Fitting a Helical Minibinder to an SgcJ/EcaC Family Oxidoreductase

A surface that mixes hydrophobic side chains with exposed backbone and polar groups poses a chemical problem: a binder must bury the former without stranding the latter. Such was the site on this target, an SgcJ/EcaC family oxidoreductase from a Chitinophagaceae bacterium.

Target sequence: MKSILLTITAFTLLTMSTLAQTSTGTDDTQIRELVKTIEDGWAKKDGTLFAKPFAEDADYVVINGMYIKGRKAIAGGHQAIFDSFYKETNIKTEVQSIRYIRPDIAIAHFTSHMTGTSNGQKVDAKGRITITAEKTATGWGIVAFQNTSIQENPGR

Starting minibinder, 63 residues: MSDKELEEKLEKLMEQLRELAKKNPEVVRSALVLILAAARNGDMTPEEIVEILQQIVKSLKKR

Predicted structure:
Amino acid sequence: MKSILLTITAFTLLTMSTLAQTSTGTDDTQIRELVKTIEDGWAKKDGTLFAKPFAEDADYVVINGMYIKGRKAIAGGHQAIFDSFYKETNIKTEVQSIRYIRPDIAIAHFTSHMTGTSNGQKVDAKGRITITAEKTATGWGIVAFQNTSIQENPGR
Amino acid sequence: MSDKELEEKLEKLMEQLRELAKKNPEVVRSALVLILAAARNGDMTPEEIVEILQQIVKSLKKR
């Protein structure tokens, strides 16, 4: 009786550990590095660096509901705005949450706060971004990205 | 700038964008999408939009 119960308890604990496939500190660090690279790309006005975290075929949903398909287009489009409209702006990011729906699939939310000057006007804009990230043989990458505006004046 | 001058600049820019799009259509589209997103947020004038389009054409030709 006691030996059987101990065996069942040990098996249950082992199966719970196996079923509780958790992220490692390495996974969290890598996903946070994707977000940091986006911020660094903006700071350096480097569209290629900005887009480096994205998968080759990533979906990028823009704040107005349109979208951009693929790393090359994300890089080229952002390079163009960094050379022009947003050349005197920066973003500050903050990761809010990382959730693993599979060991190799994560959903993360982060905020982005853009400040600076655009066409002589002060910029102060906030967004909340949702990303879907996928781990492949080369590491974590962003397969889907959606930017949603955080409204300072909700009655607008 | 007059409305005529603005229209002439825009026509020239659209021709330049069509030529650039032959090589990299998705990049040109991406830049236009990002301008449209910014314009909705920033209340840009037609003159400001044309100025930004000129800068974008210059950037895309340089790269």
């Amino acid at each position: 009786m006691k030996s059987i119960l101990l065996t069942i308890t040990a098996f249950t604990l082992l199966t719970m550990s196996t079923l509780a496939q958790t992220s490692t500190g390495t996974d969290d660090t890598q996903i946070r590095e994707l977000v940091k690279t986006i911020e660094d790309g903006w700071a350096k006005k480097d569209g290629t660096l900005f887009a480096k975290p994205f998968a080759e075929d990533a979906d990028y949903v823009v704040i107005n509901g349109m979208y951009i398909k693929g790393r090359k287009a994300i890089a080229g489009g952002h390079q163009a705005i960094f050379d022009s409209f947003y050349k005197e702006t920066n973003i500050k990011t903050e990761v809010q949450s990382i959730r693993y729906i599979r060991p190799d699939i994560a959903i993360a939310h982060f905020t982005s706060h853009m400040t600076g000057t655009s066409n002589g006007q002060k910029v102060d804009a906030k967004g909340r971004i949702t990303i879907t990230a996928e781990k492949t043989a080369t590491g974590w990458g962003i397969v889907a990205f959606q930017n949603t505006s955080i409204q300072e004046n909700p009655g607008r | 700038m007059s409305d005529k001058e603005l229209e002439e600049k825009l026509e020239k820019l659209m021709e330049q964008l069509r030529e650039l799009a032959k090589k990299n259509p998705e990049v040109v589209r991406s830049a236009l999408v990002l301008i449209l997103a910014a314009a909705r947020n920033g209340d840009m004038t037609p003159e400001e939009i044309v100025e930004i389009l000129q800068q974008i054409v210059k950037s895309l030709k340089k790269r």

All structures and outcomes here were computed, and none was confirmed by experiment. Each candidate was made from the best design so far and compared with it, and only improvements were carried forward.

In the prediction, L34Y rendered the binder far less sticky toward the target. Leu34, on the binder's second helix, had nestled among target Ile68, Gly77, His78 and Ile81. With tyrosine, no reliable bound arrangement emerged, suggesting that the hollow could not accommodate a larger, hydroxyl-bearing ring.

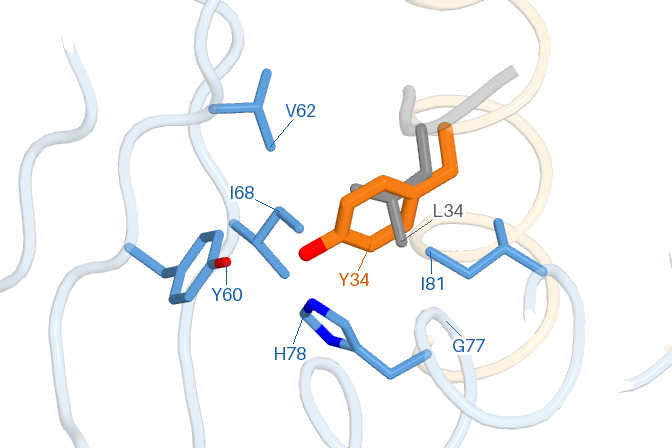
L34Y, with the old side chain gray, the new one orange, and target residues including Ile68, His78 and Ile81 blue. Dashes in these pictures mark polar contacts in a single prediction; the description keeps to bonds found in a majority of the models.

By the model's reckoning, the A37I variant was a much weaker binder than the best design so far. Ala37, one turn along the same helix, had touched target Val62. The candidate could not be placed with confidence, perhaps because branched isoleucine crowded this close approach.

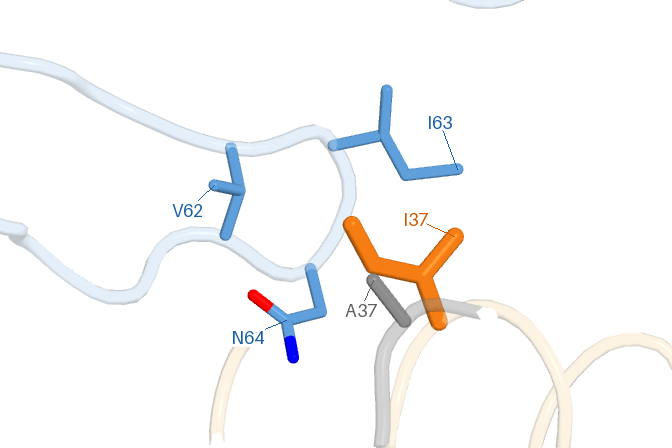
A37I beside target Val62, Ile63 and Asn64.

The binder was altered by S30F, and its predicted grip loosened. Its Ser30 had touched target Ile68 and hydrogen-bonded to the backbone of Ala73. Phenylalanine reached further, to target residues including Tyr60 and His78, but the bond vanished, and binder Val33 and Leu34 lost touch with target Ile68. The ring apparently gained its contacts at its neighbors' expense.

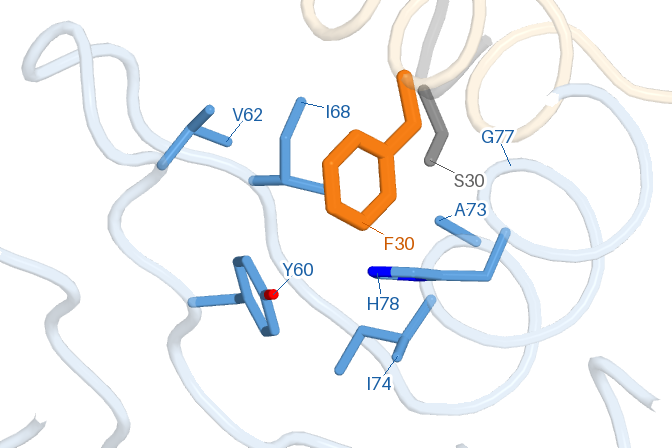
S30F among target Tyr60, Ile68, Ala73 and His78.

R63Q was expected to leave the binder far better able to bind, and it was carried forward. The binder's terminal Arg63 had formed a salt bridge with target Asp83. Glutamine gave this up, stayed against target Gln79 and hydrogen-bonded to the backbone of Gly76. A short, neutral amide may have anchored the chain end better than a flexible charged arm.

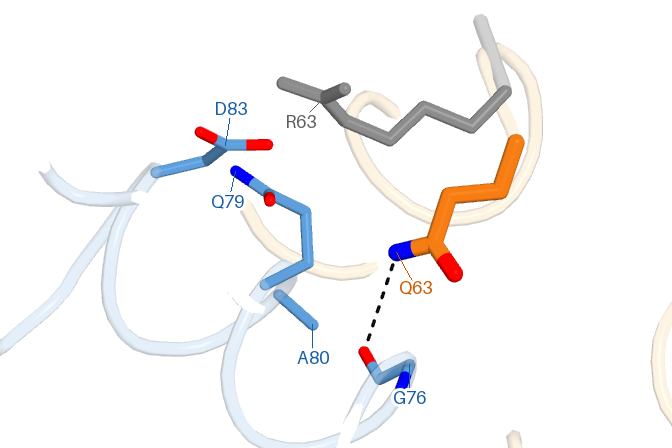
R63Q near target Gly76, Gln79 and Asp83.

As modelled, E26F made the binder much less sticky. Glu26, on its second helix, had only grazed target Ala73, yet the candidate had no dependable binding position. So slight a contact did not explain the loss.

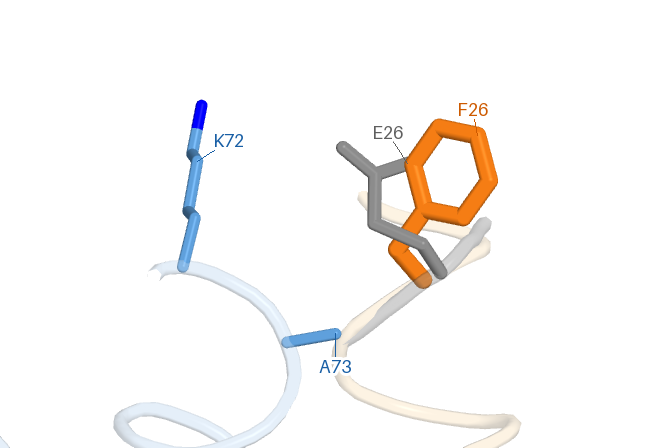
E26F beside target Lys72 and Ala73.

The A37N variant was computed to be a stronger binder and became the best design so far. Where alanine now merely touched target Asn64, asparagine also met Val62 and hydrogen-bonded to the backbone of Ile63 and Asn64. Its amide seemed well matched to this loop's exposed peptide groups. Elsewhere, binder Glu48 gained a hydrogen bond to target Asn119.

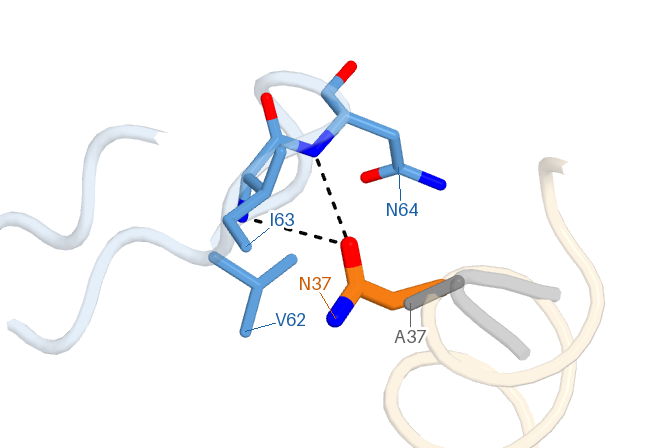
A37N beside target Val62, Ile63 and Asn64.

The mutation N37S loosened the modelled grip. Serine still touched target Asn64 but made neither backbone hydrogen bond, probably because its shorter side chain could not stand in for the amide.

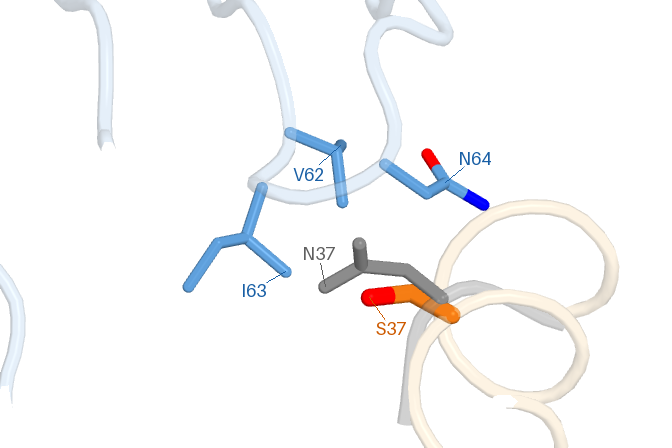
N37S beside target Val62, Ile63 and Asn64.

Q55L was predicted to leave the binder far less able to bind. On its third helix, leucine lay against target Ser84 just as glutamine had. However, binder Asn37 lost its bonds to the target backbone, and binder Leu36 left target Met66. A hydrophobic group at this polar edge may have shifted how the whole binder sat.

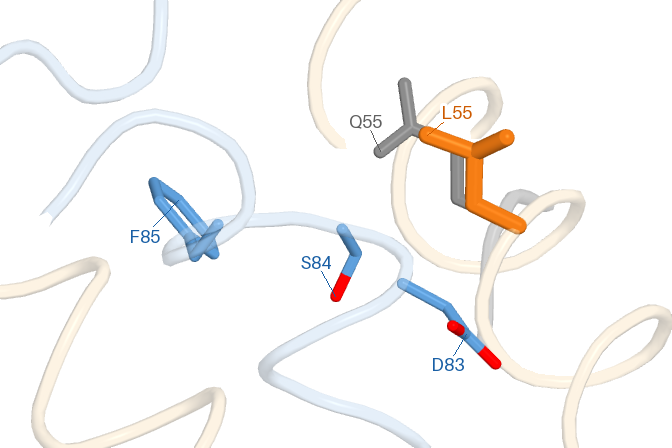
Q55L near target Asp83, Ser84 and Phe85.

In the calculation, M44Y left the binder about as sticky as before and was not kept. Met44, in the loop between the binder's second and third helices, had only skimmed target Phe85 and Asn119. Tyrosine settled against both, but binder Glu48 lost its contact and hydrogen bond with target Asn119, which may have offset the new packing.

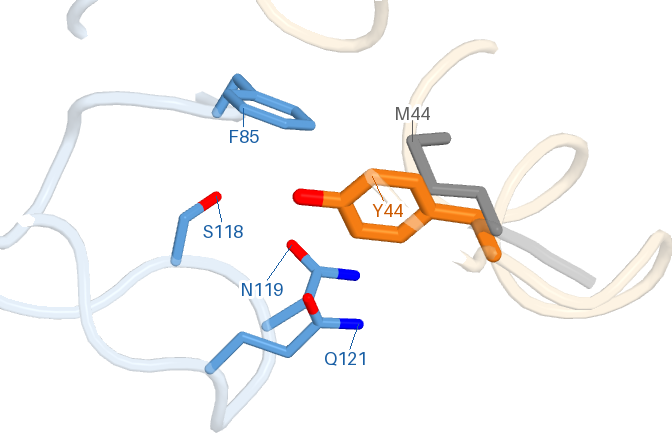
M44Y near target Phe85, Ser118, Asn119 and Gln121.

The model judged the V27K variant a much weaker binder than the best design so far. Val27, on the binder's second helix, had rested on target Lys72 and Gly76, whereas lysine kept only Gly76. The hydrogen bond from binder Asn24 to target Lys72 disappeared, as did those from binder Asn37. Repulsion between the lysines was a plausible cause.

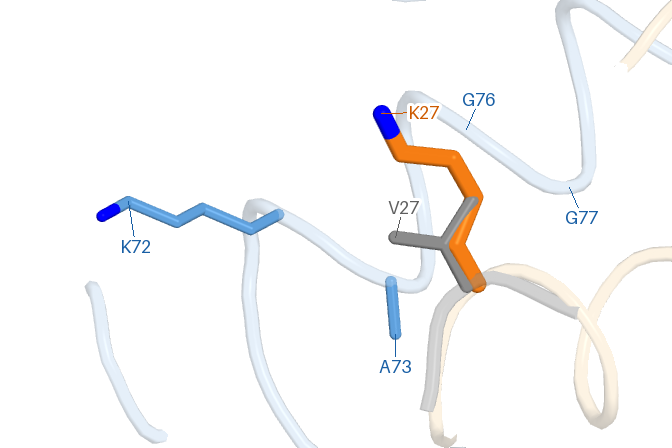
V27K near target Lys72 and Gly76.

The binder was altered by S30F/L34F/I35F/Q55E, and its predicted grip loosened greatly, with no convincing placement on the target. Binder Ser30 and Leu34 had met target Ile68, while binder Ile35 and Gln55 had touched target Phe85 and Ser84, respectively. The new rings may have overfilled the interface, but only S30F had been tried alone, so the blame could not be divided.

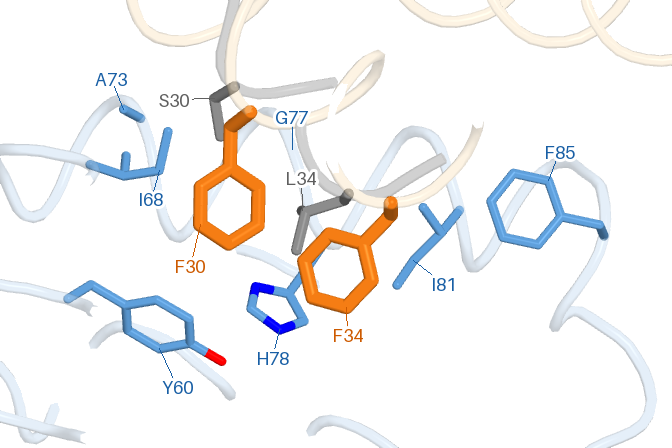
L34F and S30F near target Ile68, Ala73, His78 and Ile81.

A38F was expected to leave the binder much less able to bind. Its Ala38 had fitted against target Phe85 and Tyr86. Phenylalanine kept these and reached Ser118, but binder Asn37 lost its backbone bonds and binder Arg40 left target Ile63. The ring probably wedged the second helix away from that loop.

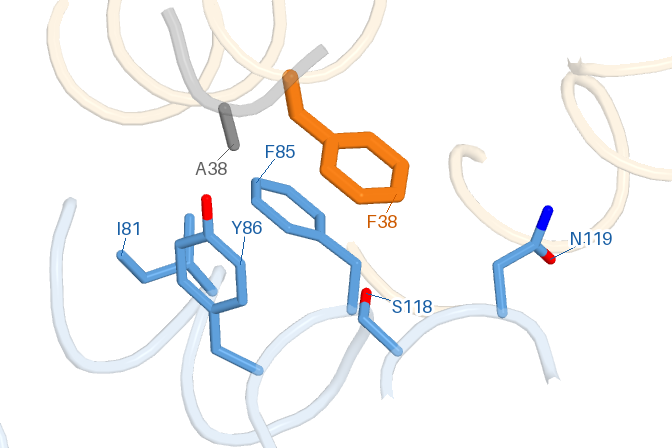
A38F among target Phe85, Tyr86 and Ser118.

In the prediction, I52N made the binder about as sticky as before and was not kept. From the third helix, asparagine retained isoleucine's contact with target Phe85 and hydrogen-bonded to Asn119. Binder Glu48 lost its own bond to that residue, suggesting an even trade.

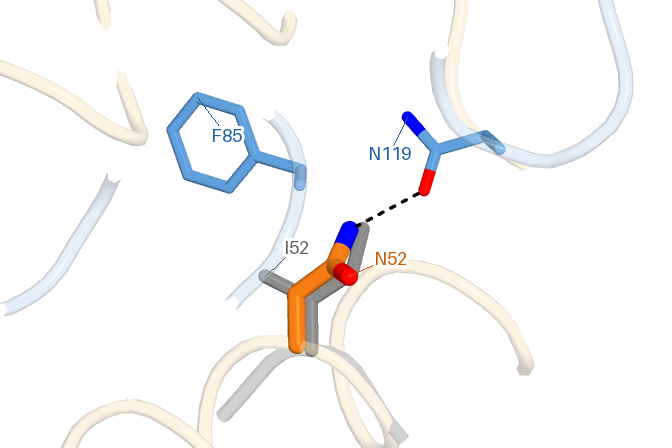
I52N beside target Phe85 and Asn119.

By the model's reckoning, S30A/V33I/M44Y/I52N was a stronger binder, and all four mutations were carried forward. Binder Ala30 gave up serine's hydrogen bond but stayed against target Ile68 and Ala73, while binder Ile33 added target Val62 to valine's contacts with Met66 and Ile68. Binder Tyr44 met target Phe85 and hydrogen-bonded to Ser118, and binder Asn52 bonded to target Asn119 and the backbone of Phe85. These gains apparently outweighed the loss of binder Asn37's backbone bonds. M44Y and I52N had each been neutral alone, and no single mutation could take the credit.

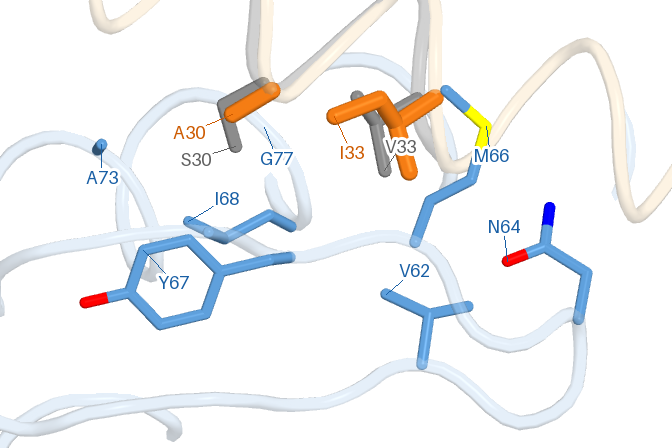
V33I and S30A near target Val62, Met66, Ile68 and Ala73.

The binder was altered by L60G, which loosened its computed grip. Leu60, on its third helix, had leaned on target Ala80, whereas glycine made no lasting contact. Glycine's flexibility may also have weakened the helix.

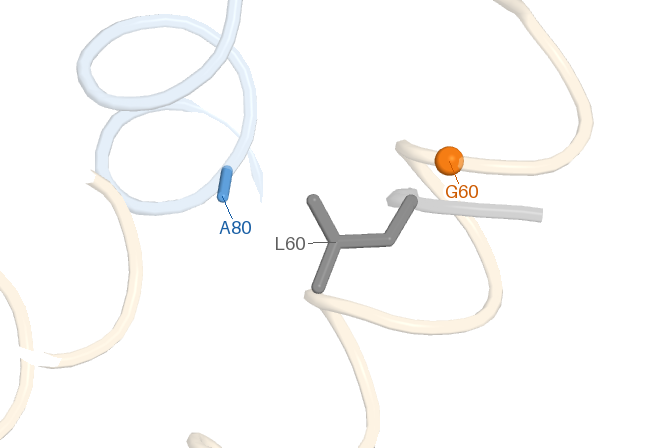
L60G beside target Ala80.

A39V was predicted to leave the binder about as able to bind and was not kept. Valine, on the second helix, pressed against target Phe85, which alanine had only brushed. Binder Ile49 lost contact with the same ring, perhaps cancelling the gain.

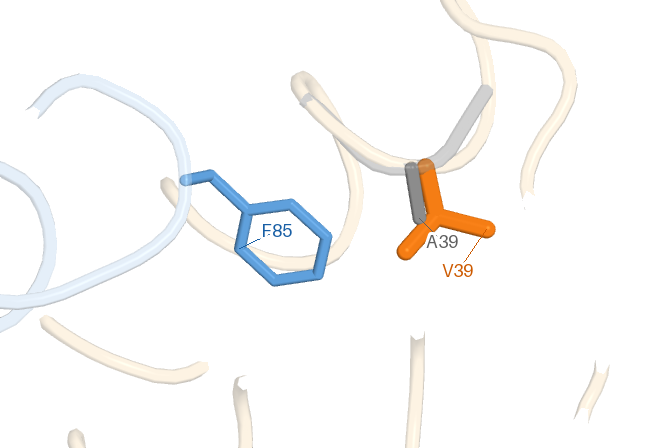
A39V beside target Phe85.

As modelled, N37P left stickiness about the same and was not kept. Proline touched target Ile63 in place of Val62 and Asn64. Binder Asn37 had already lost its backbone bonds in this design, which may explain why replacing it now cost so little.

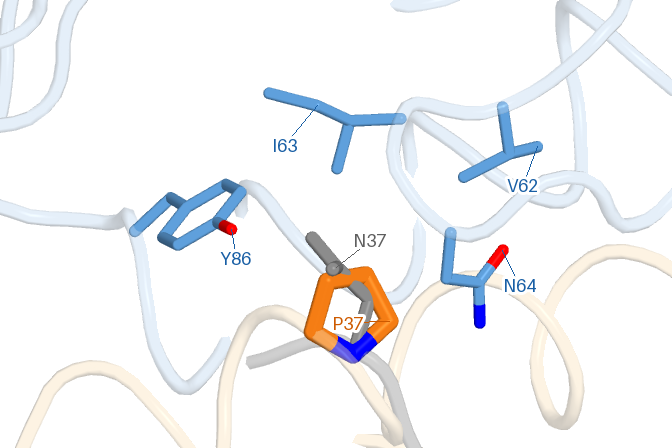
N37P near target Val62, Ile63 and Asn64.

The best design overall carried S30A/V33I/A37N/M44Y/I52N/R63Q. It had a confidently modelled interface and was predicted to bind far better than the starting design.

Final sequence: MSDKELEEKLEKLMEQLRELAKKNPEVVRAALILILNAARNGDYTPEEIVENLQQIVKSLKKQ

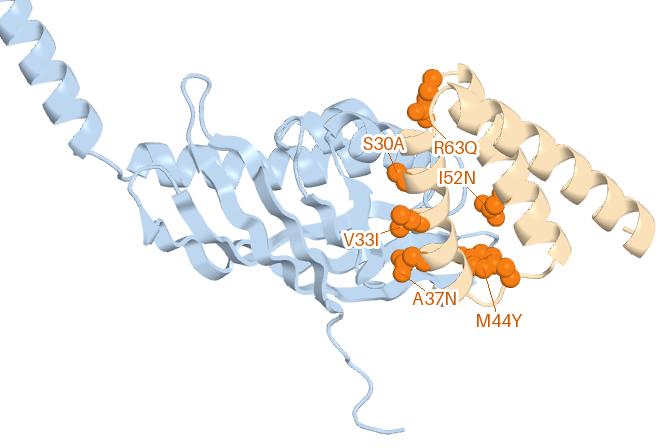
The final complex, with the target pale blue, the binder pale orange and the mutated side chains as orange spheres.

The predictions favored aliphatic side chains at binder positions 27, 33 and 34, covering the target's helix around Gly76 and Gly77 and its strand residues Val62, Met66 and Ile68, with small residues at binder positions 30 and 38. Around target Phe85, they favored binder Tyr44 and Asn52, which combined packing with hydrogen bonds but were kept only as part of a larger change. They also favored binder Gln55 at the polar edge, Leu60 against target Ala80, and an amide at binder position 63 to meet the target backbone. Asparagine was preferred at binder position 37 while it could do likewise. The predictions disfavored aromatic rings at binder positions 26, 30, 34 and 38, isoleucine at 37, lysine at 27, leucine at 55 and glycine at 60.